A tyrosine on one strand of the YjcQ protein from Eubacteriales makes an unusually busy landmark: in the modelled complex, side chains from a nanobody's CDR1, CDR3 and framework all gather around it. YjcQ is our target, and that nanobody is our first working design.

Target: MLTKEAKTVLYQLYKEYLVRRDGNVSRSRAKCFSSAESIHASLFPDWSLEDVEDVLRELGRNGFLDNSYADDTIYDCSLSDVAIVKMENQKKETLLTVADFISKFIP

Starting binder: QVQLQESGGGLVQPGGSLRLSCAASGFTISYYYMYWVRQAPEKGLEWVSTIDWYTGATYYKDSVKGRFTVSRDNAKNTLYLQMNSLKPEDAAQYYCARNNFSGSGRHPLAYRGQGTQVTVSS

The two are predicted to dock like this:
Amino acid sequence: MLTKEAKTVLYQLYKEYLVRRDGNVSRSRAKCFSSAESIHASLFPDWSLEDVEDVLRELGRNGFLDNSYADDTIYDCSLSDVAIVKMENQKKETLLTVADFISKFIP
Amino acid sequence: QVQLQESGGGLVQPGGSLRLSCAASGFTISYYYMYWVRQAPEKGLEWVSTIDWYTGATYYKDSVKGRFTVSRDNAKNTLYLQMNSLKPEDAAQYYCARNNFSGSGRHPLAYRGQGTQVTVSS
Repeated sequence: MLTKEAKTVLYQLYKEYLVRRDGNVSRSRAKCFSSAESIHASLFPDWSLEDVEDVLRELGRNGFLDNSYADDTIYDCSLSDVAIVKMENQKKETLLTVADFISKFIP
Repeated sequence: QVQLQESGGGLVQPGGSLRLSCAASGFTISYYYMYWVRQAPEKGLEWVSTIDWYTGATYYKDSVKGRFTVSRDNAKNTLYLQMNSLKPEDAAQYYCARNNFSGSGRHPLAYRGQGTQVTVSS
């Protein structure tokens, strides 16, 4: 089970994945997001870096991200196949509506 | 055969500058996330900097922000790290590294060079 913050991050990474796929980026390349610092700066600049890192670790523990570490830093991060399959199923029902709602009404 | 070869390390005084180079062969550096990492004696590998293949954006560990600049020359297939205002804490073996788009993080930094030593004398 994921926290609300972890669900938010997962949806945003999947949304970015879809944007890249629409731009004809291959699946293997589109799912990779590099470091926690890059995710923080590009997608969650209003969050603390520490909170972004904690959420990425939660997603990794739950099998939704494949994280690589250098010392204590996530330097490479990608959506797992499990995550992509889960989000594809939710996309058919509610994903765009939920992501749009979160972006408008939940800080 | 993916190869990365770092160069440009050496001995500098505190406050000095060095420019590291990483010549790549067997792949095109602009198609990959490229990293600089470093390792001080008896310590683990520490992430220093990333250049994003998709956007070209650069990212840095907080302790080097404003002092280090990563860049690439795609025509020479070479990655650079400009290091300014060097401190004793920056002394380390520096490696460039390439990500693996195969999706598994089981072999972090599997594609890295042999490194180049940076020493900062007090």

The tyrosine is target Y75, with residues numbered sequentially along each chain rather than by an antibody scheme. Every structure and outcome here is computed, and none is confirmed by experiment.

## Mutant 1: Y33P

Binder Y33, in CDR1, hydrogen bonds to target R20 and the C32 backbone, and lies against C32, F33 and S34. Carrying Y33P, the binder is predicted to bind worse than the working design. Proline keeps only a contact with C32. New hydrogen bonds elsewhere apparently cannot make up for the lost aromatic ring and hydroxyl, so Y33 stays.

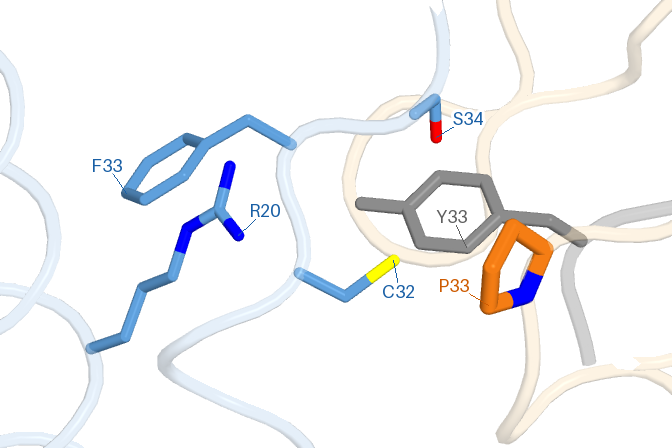
Y33P beside target R20, C32, F33 and S34, with the old side chain gray, the new one orange and target residues blue. Here and below, any dashes link polar atoms that lie close in one sampled model; a bond that most other predictions lack is treated as absent in the text.

## Mutant 2: P108L

In CDR3, binder P108 rests on target Y75. With P108L, predicted affinity roughly matches the working design. Leucine meets the same ring, and the backbone of binder R106 gains a hydrogen bond to target S68. Extra hydrophobic bulk seems to add little, and proline remains.

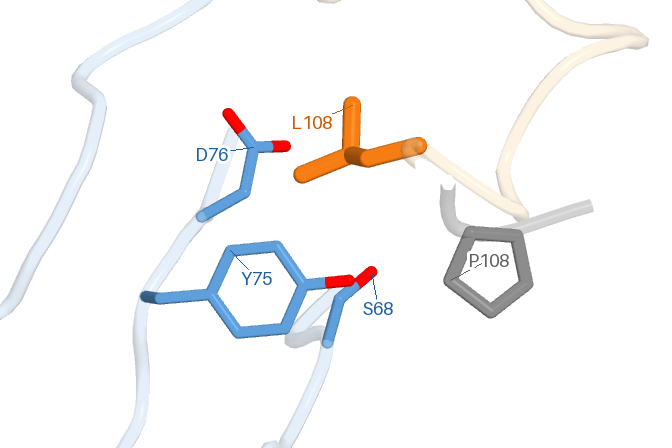
P108L near target S68, Y75 and D76, with the old binder overlaid on the new pose.

## Mutant 3: W53F

Binder W53, in CDR2, leans on target V25 and R29. Our model suggests that W53F hinders recognition of the target. Phenylalanine reaches both residues, but its smaller ring may cover them less well, and binder W47 loses contact with target T73. Tryptophan stays.

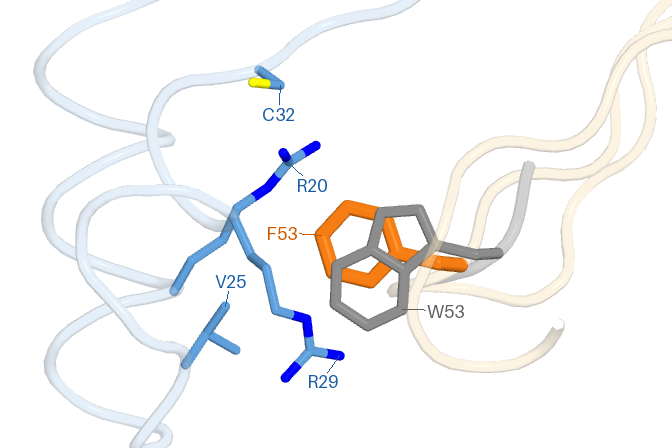
W53F with target R20, V25, R29 and C32.

## Mutant 4: Y31W

In CDR1, binder Y31 hydrogen bonds through its backbone to target R29. Y31W gives a worse predicted binder and is dropped. The mutant cannot be placed reliably on the target, so its contacts offer no explanation.

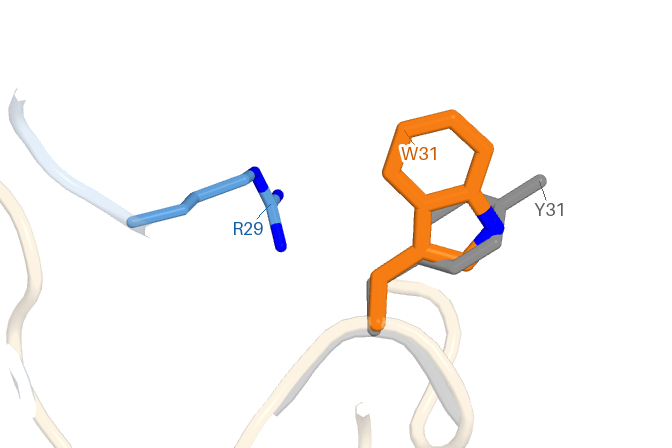
Y31W beside target R29.

## Mutant 5: Y32Q

Next door, binder Y32 only grazes target R29. Carrying Y32Q, the binder is expected to bind far worse than the working design. No dependable pose emerges. With so little direct contact, the tyrosine may matter by shaping CDR1, and it stays.

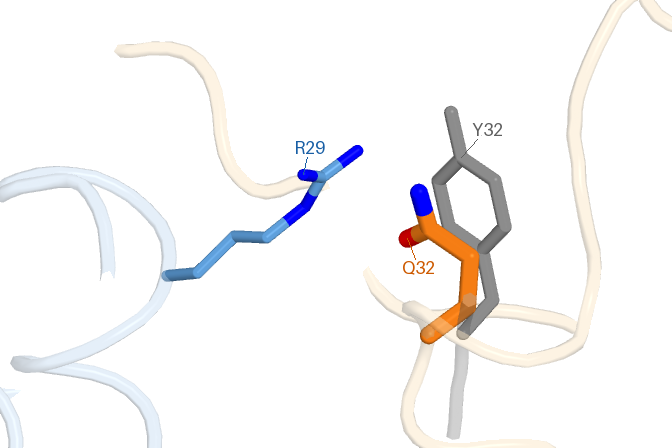
Y32Q beside target R29.

## Mutant 6: Y31E

Binder Y31 still makes its backbone hydrogen bond to target R29. With Y31E, predicted affinity rises. The same bond persists and no salt bridge appears, but a negative charge near the arginine plausibly suits this spot better than either aromatic ring. E31 joins the working design.

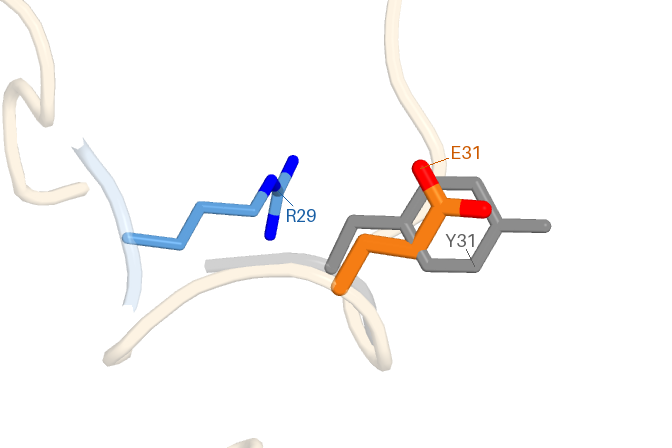
Y31E beside target R29.

## Mutant 7: P108R

Binder P108 now touches target S68 as well as Y75. Our model suggests that P108R enhances recognition. Arginine merely brushes Y75, so the contacts do not explain the gain, though it does bring a charge that leucine lacks. R108 is carried forward alongside E31.

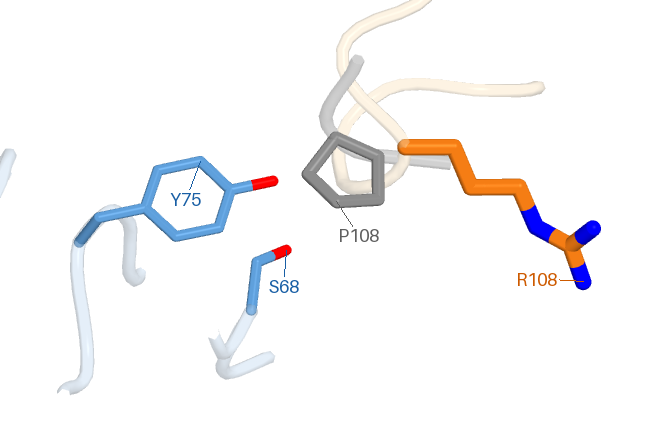
P108R with target S68 and Y75.

## Mutant 8: W53F

With E31 and R108 in place, binder W53 still lies against target V25 and R29. W53F makes a worse predicted binder and is set aside. Phenylalanine keeps R29 but loses V25, while binder Y59 and K65 lose their contacts with target E37. The smaller ring may be shifting the wider fit.

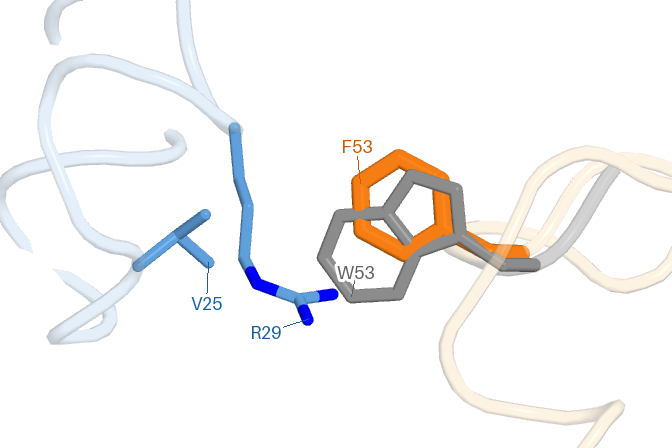
W53F with target V25 and R29.

## Mutant 9: L109N

Binder L109, in CDR3, sits against target Y75. Carrying L109N, the binder is predicted to bind worse. Asparagine hardly reaches the ring, although binder Y35 gains contact with target D76. A short polar amide is probably a poorer partner for this aromatic surface, and leucine stays.

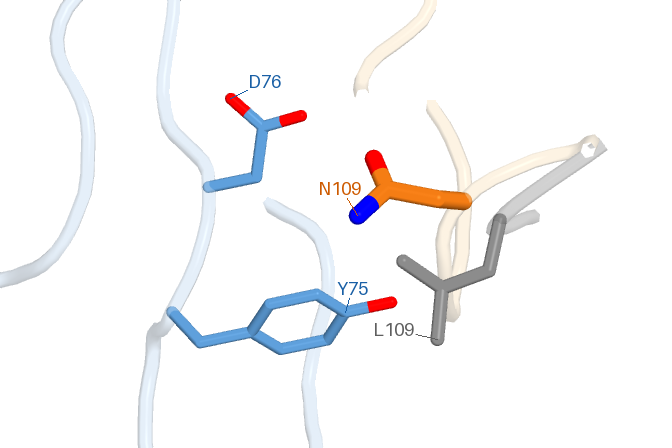
L109N with target Y75 and D76.

## Mutant 10: W53E

Binder W53 offers its broad ring to target V25 and R29. With W53E, computed affinity falls sharply. The model finds no convincing placement for this mutant, which is discarded. The patch likely needs nonpolar surface that glutamate cannot supply, even with an arginine close by.

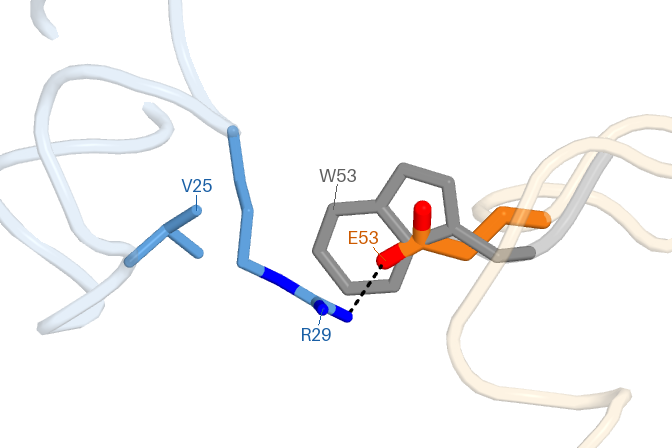
W53E with target V25 and R29.

## Mutant 11: F101E

In CDR3, binder F101 nestles against target S28, R29 and C32. Our model suggests that F101E severely hinders recognition. Glutamate retains only S28, and new contacts elsewhere do not compensate. The ring probably serves to cover the cysteine and the arginine's flank, and it is kept.

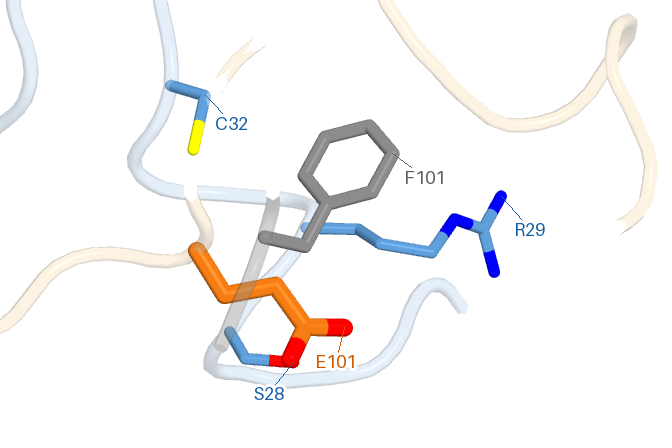
F101E with target S28, R29 and C32.

## Mutant 12: Y32L

Binder Y32 still has only a glancing contact with target R29. Y32L yields a far worse predicted binder, with no reliable pose. Neither polar glutamine nor hydrophobic leucine stands in for the tyrosine, which hints at a structural job for its ring. Y32 remains.

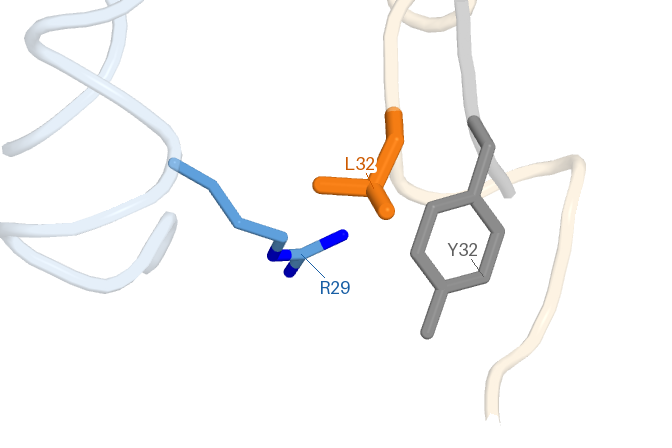
Y32L beside target R29.

## Mutant 13: L109W

Binder L109 presses on target Y75. Carrying L109W, the binder is expected to bind far worse. Yet tryptophan touches target A70 and Y75 and adds a backbone hydrogen bond to Y75, while binder R108 bonds to the target's Y69 backbone. These contacts do not explain the loss; perhaps the bulk strains the fit. Leucine stays.

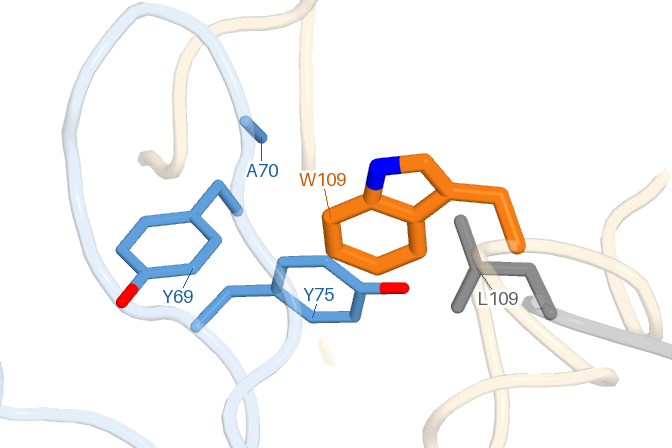
L109W with target Y69, A70 and Y75.

## Mutant 14: T50D

Binder T50, in CDR2, scarcely reaches target S34. With T50D, predicted affinity rises greatly. Aspartate hydrogen bonds to both S34 and S35 on the target, and the likely reason for the gain is that its carboxylate is a strong acceptor for serine donors. D50 joins E31 and R108 in the working design.

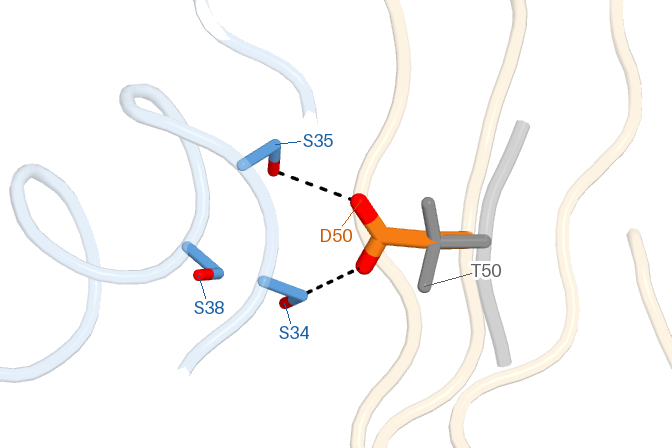
T50D with target S34, S35 and S38.

## Mutant 15: F101E

In the updated design, binder F101 contacts target R29 and C32. Our model suggests that F101E strongly hinders recognition. Glutamate touches only S28, and the losses elsewhere include the hydrogen bond from binder D50 to target S34. The ring's cover appears important in both backgrounds, so F101 stays.

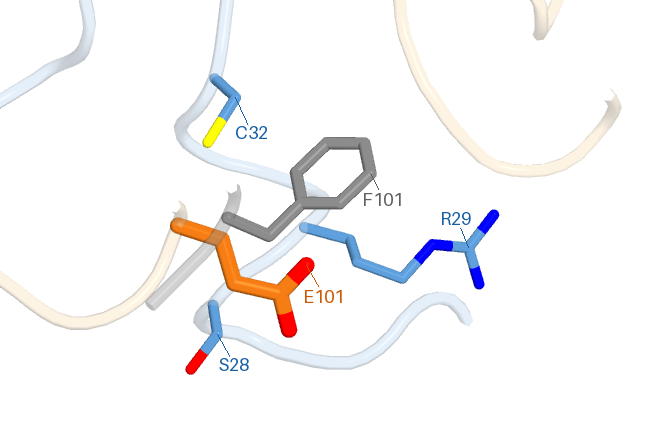
F101E near target S28, R29 and C32.

## Mutant 16: Y59Q

Binder Y59, in CDR2, lies along a target helix at E37, S38 and A41. Y59Q gives a worse predicted binder and is not kept. Glutamine holds E37 and S38 but misses A41, and binder D50 loses its bond to target S34. A rigid ring probably spans this helix better.

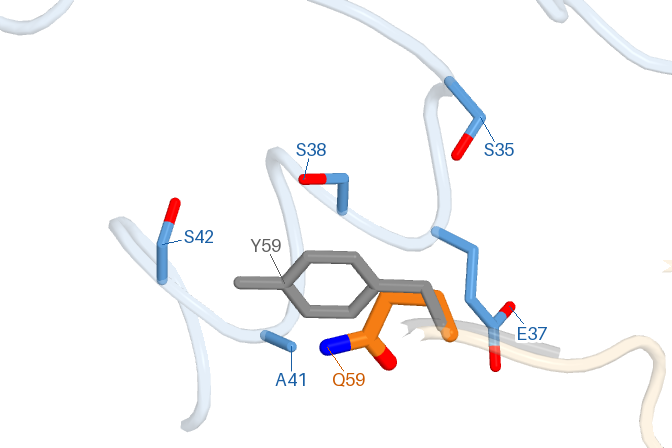
Y59Q with target S35, E37, S38, A41 and S42.

## Mutant 17: R108K

Binder R108 now rests against target S68 and hydrogen bonds to it. Carrying R108K, the binder is predicted to bind much like the working design. Lysine touches S68 and Y75 without that bond, suggesting that positive charge matters more than the exact contact. Arginine remains.

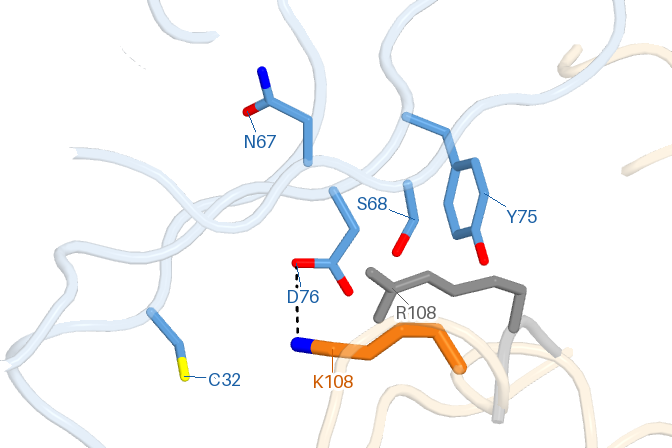
R108K with target C32, N67, S68, Y75 and D76.

## Mutant 18: W53F

With D50 present, binder W53 leans only on target V25. With W53F, predicted affinity is about unchanged. Phenylalanine just skims target R20, V25 and R29, but binder Y32 and Y35 gain hydrogen bonds to target R29 and D76 respectively, and binder D52 forms a salt bridge with target R20. These may offset the smaller ring, or tryptophan may have less to lose once it is off R29. W53 stays.

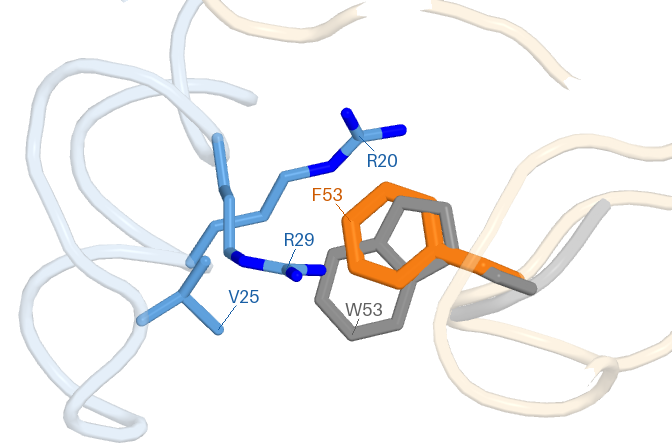
W53F with target R20, V25 and R29.

## What this target wants

The best design combines Y31E, T50D and P108R. Its interface is modelled with confidence, and it is predicted to bind far better than the starting nanobody.

Final binder: QVQLQESGGGLVQPGGSLRLSCAASGFTISEYYMYWVRQAPEKGLEWVSDIDWYTGATYYKDSVKGRFTVSRDNAKNTLYLQMNSLKPEDAAQYYCARNNFSGSGRHRLAYRGQGTQVTVSS

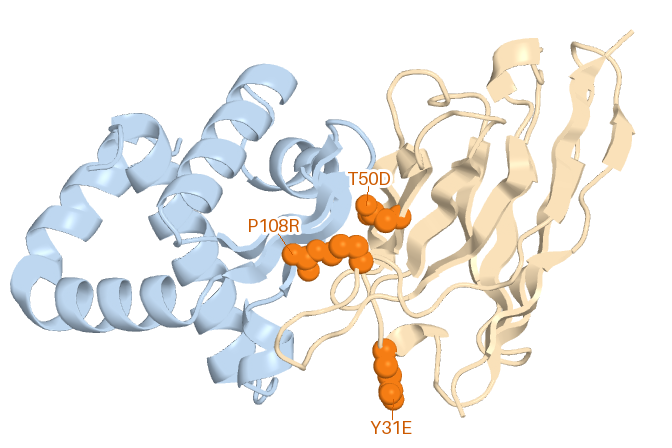
The final complex, with the target pale blue, the binder pale orange and the substituted side chains as orange spheres.

The predictions favor an interface built on binder aromatics: Y33 over target C32, F33 and S34, F101 against R29 and C32, and Y59 along the helix from E37 to A41. Beside target V25, tryptophan is the safest choice at binder position 53, since phenylalanine matches it in only one background. Binder Y32 is worth keeping despite its light contact. Target Y75 is surrounded by binder Y35 and W47, both untested, and by L109, where leucine beats both a polar and a bulkier replacement.

Charge is favored at particular binder positions: aspartate at 50 facing target S34 and S35, glutamate at 31 near target R29, and arginine or lysine at 108 near target S68. The predictions argue against trading the rings at 53 or 101 for glutamate just because an arginine is nearby, and against assuming that added contacts mean a better design.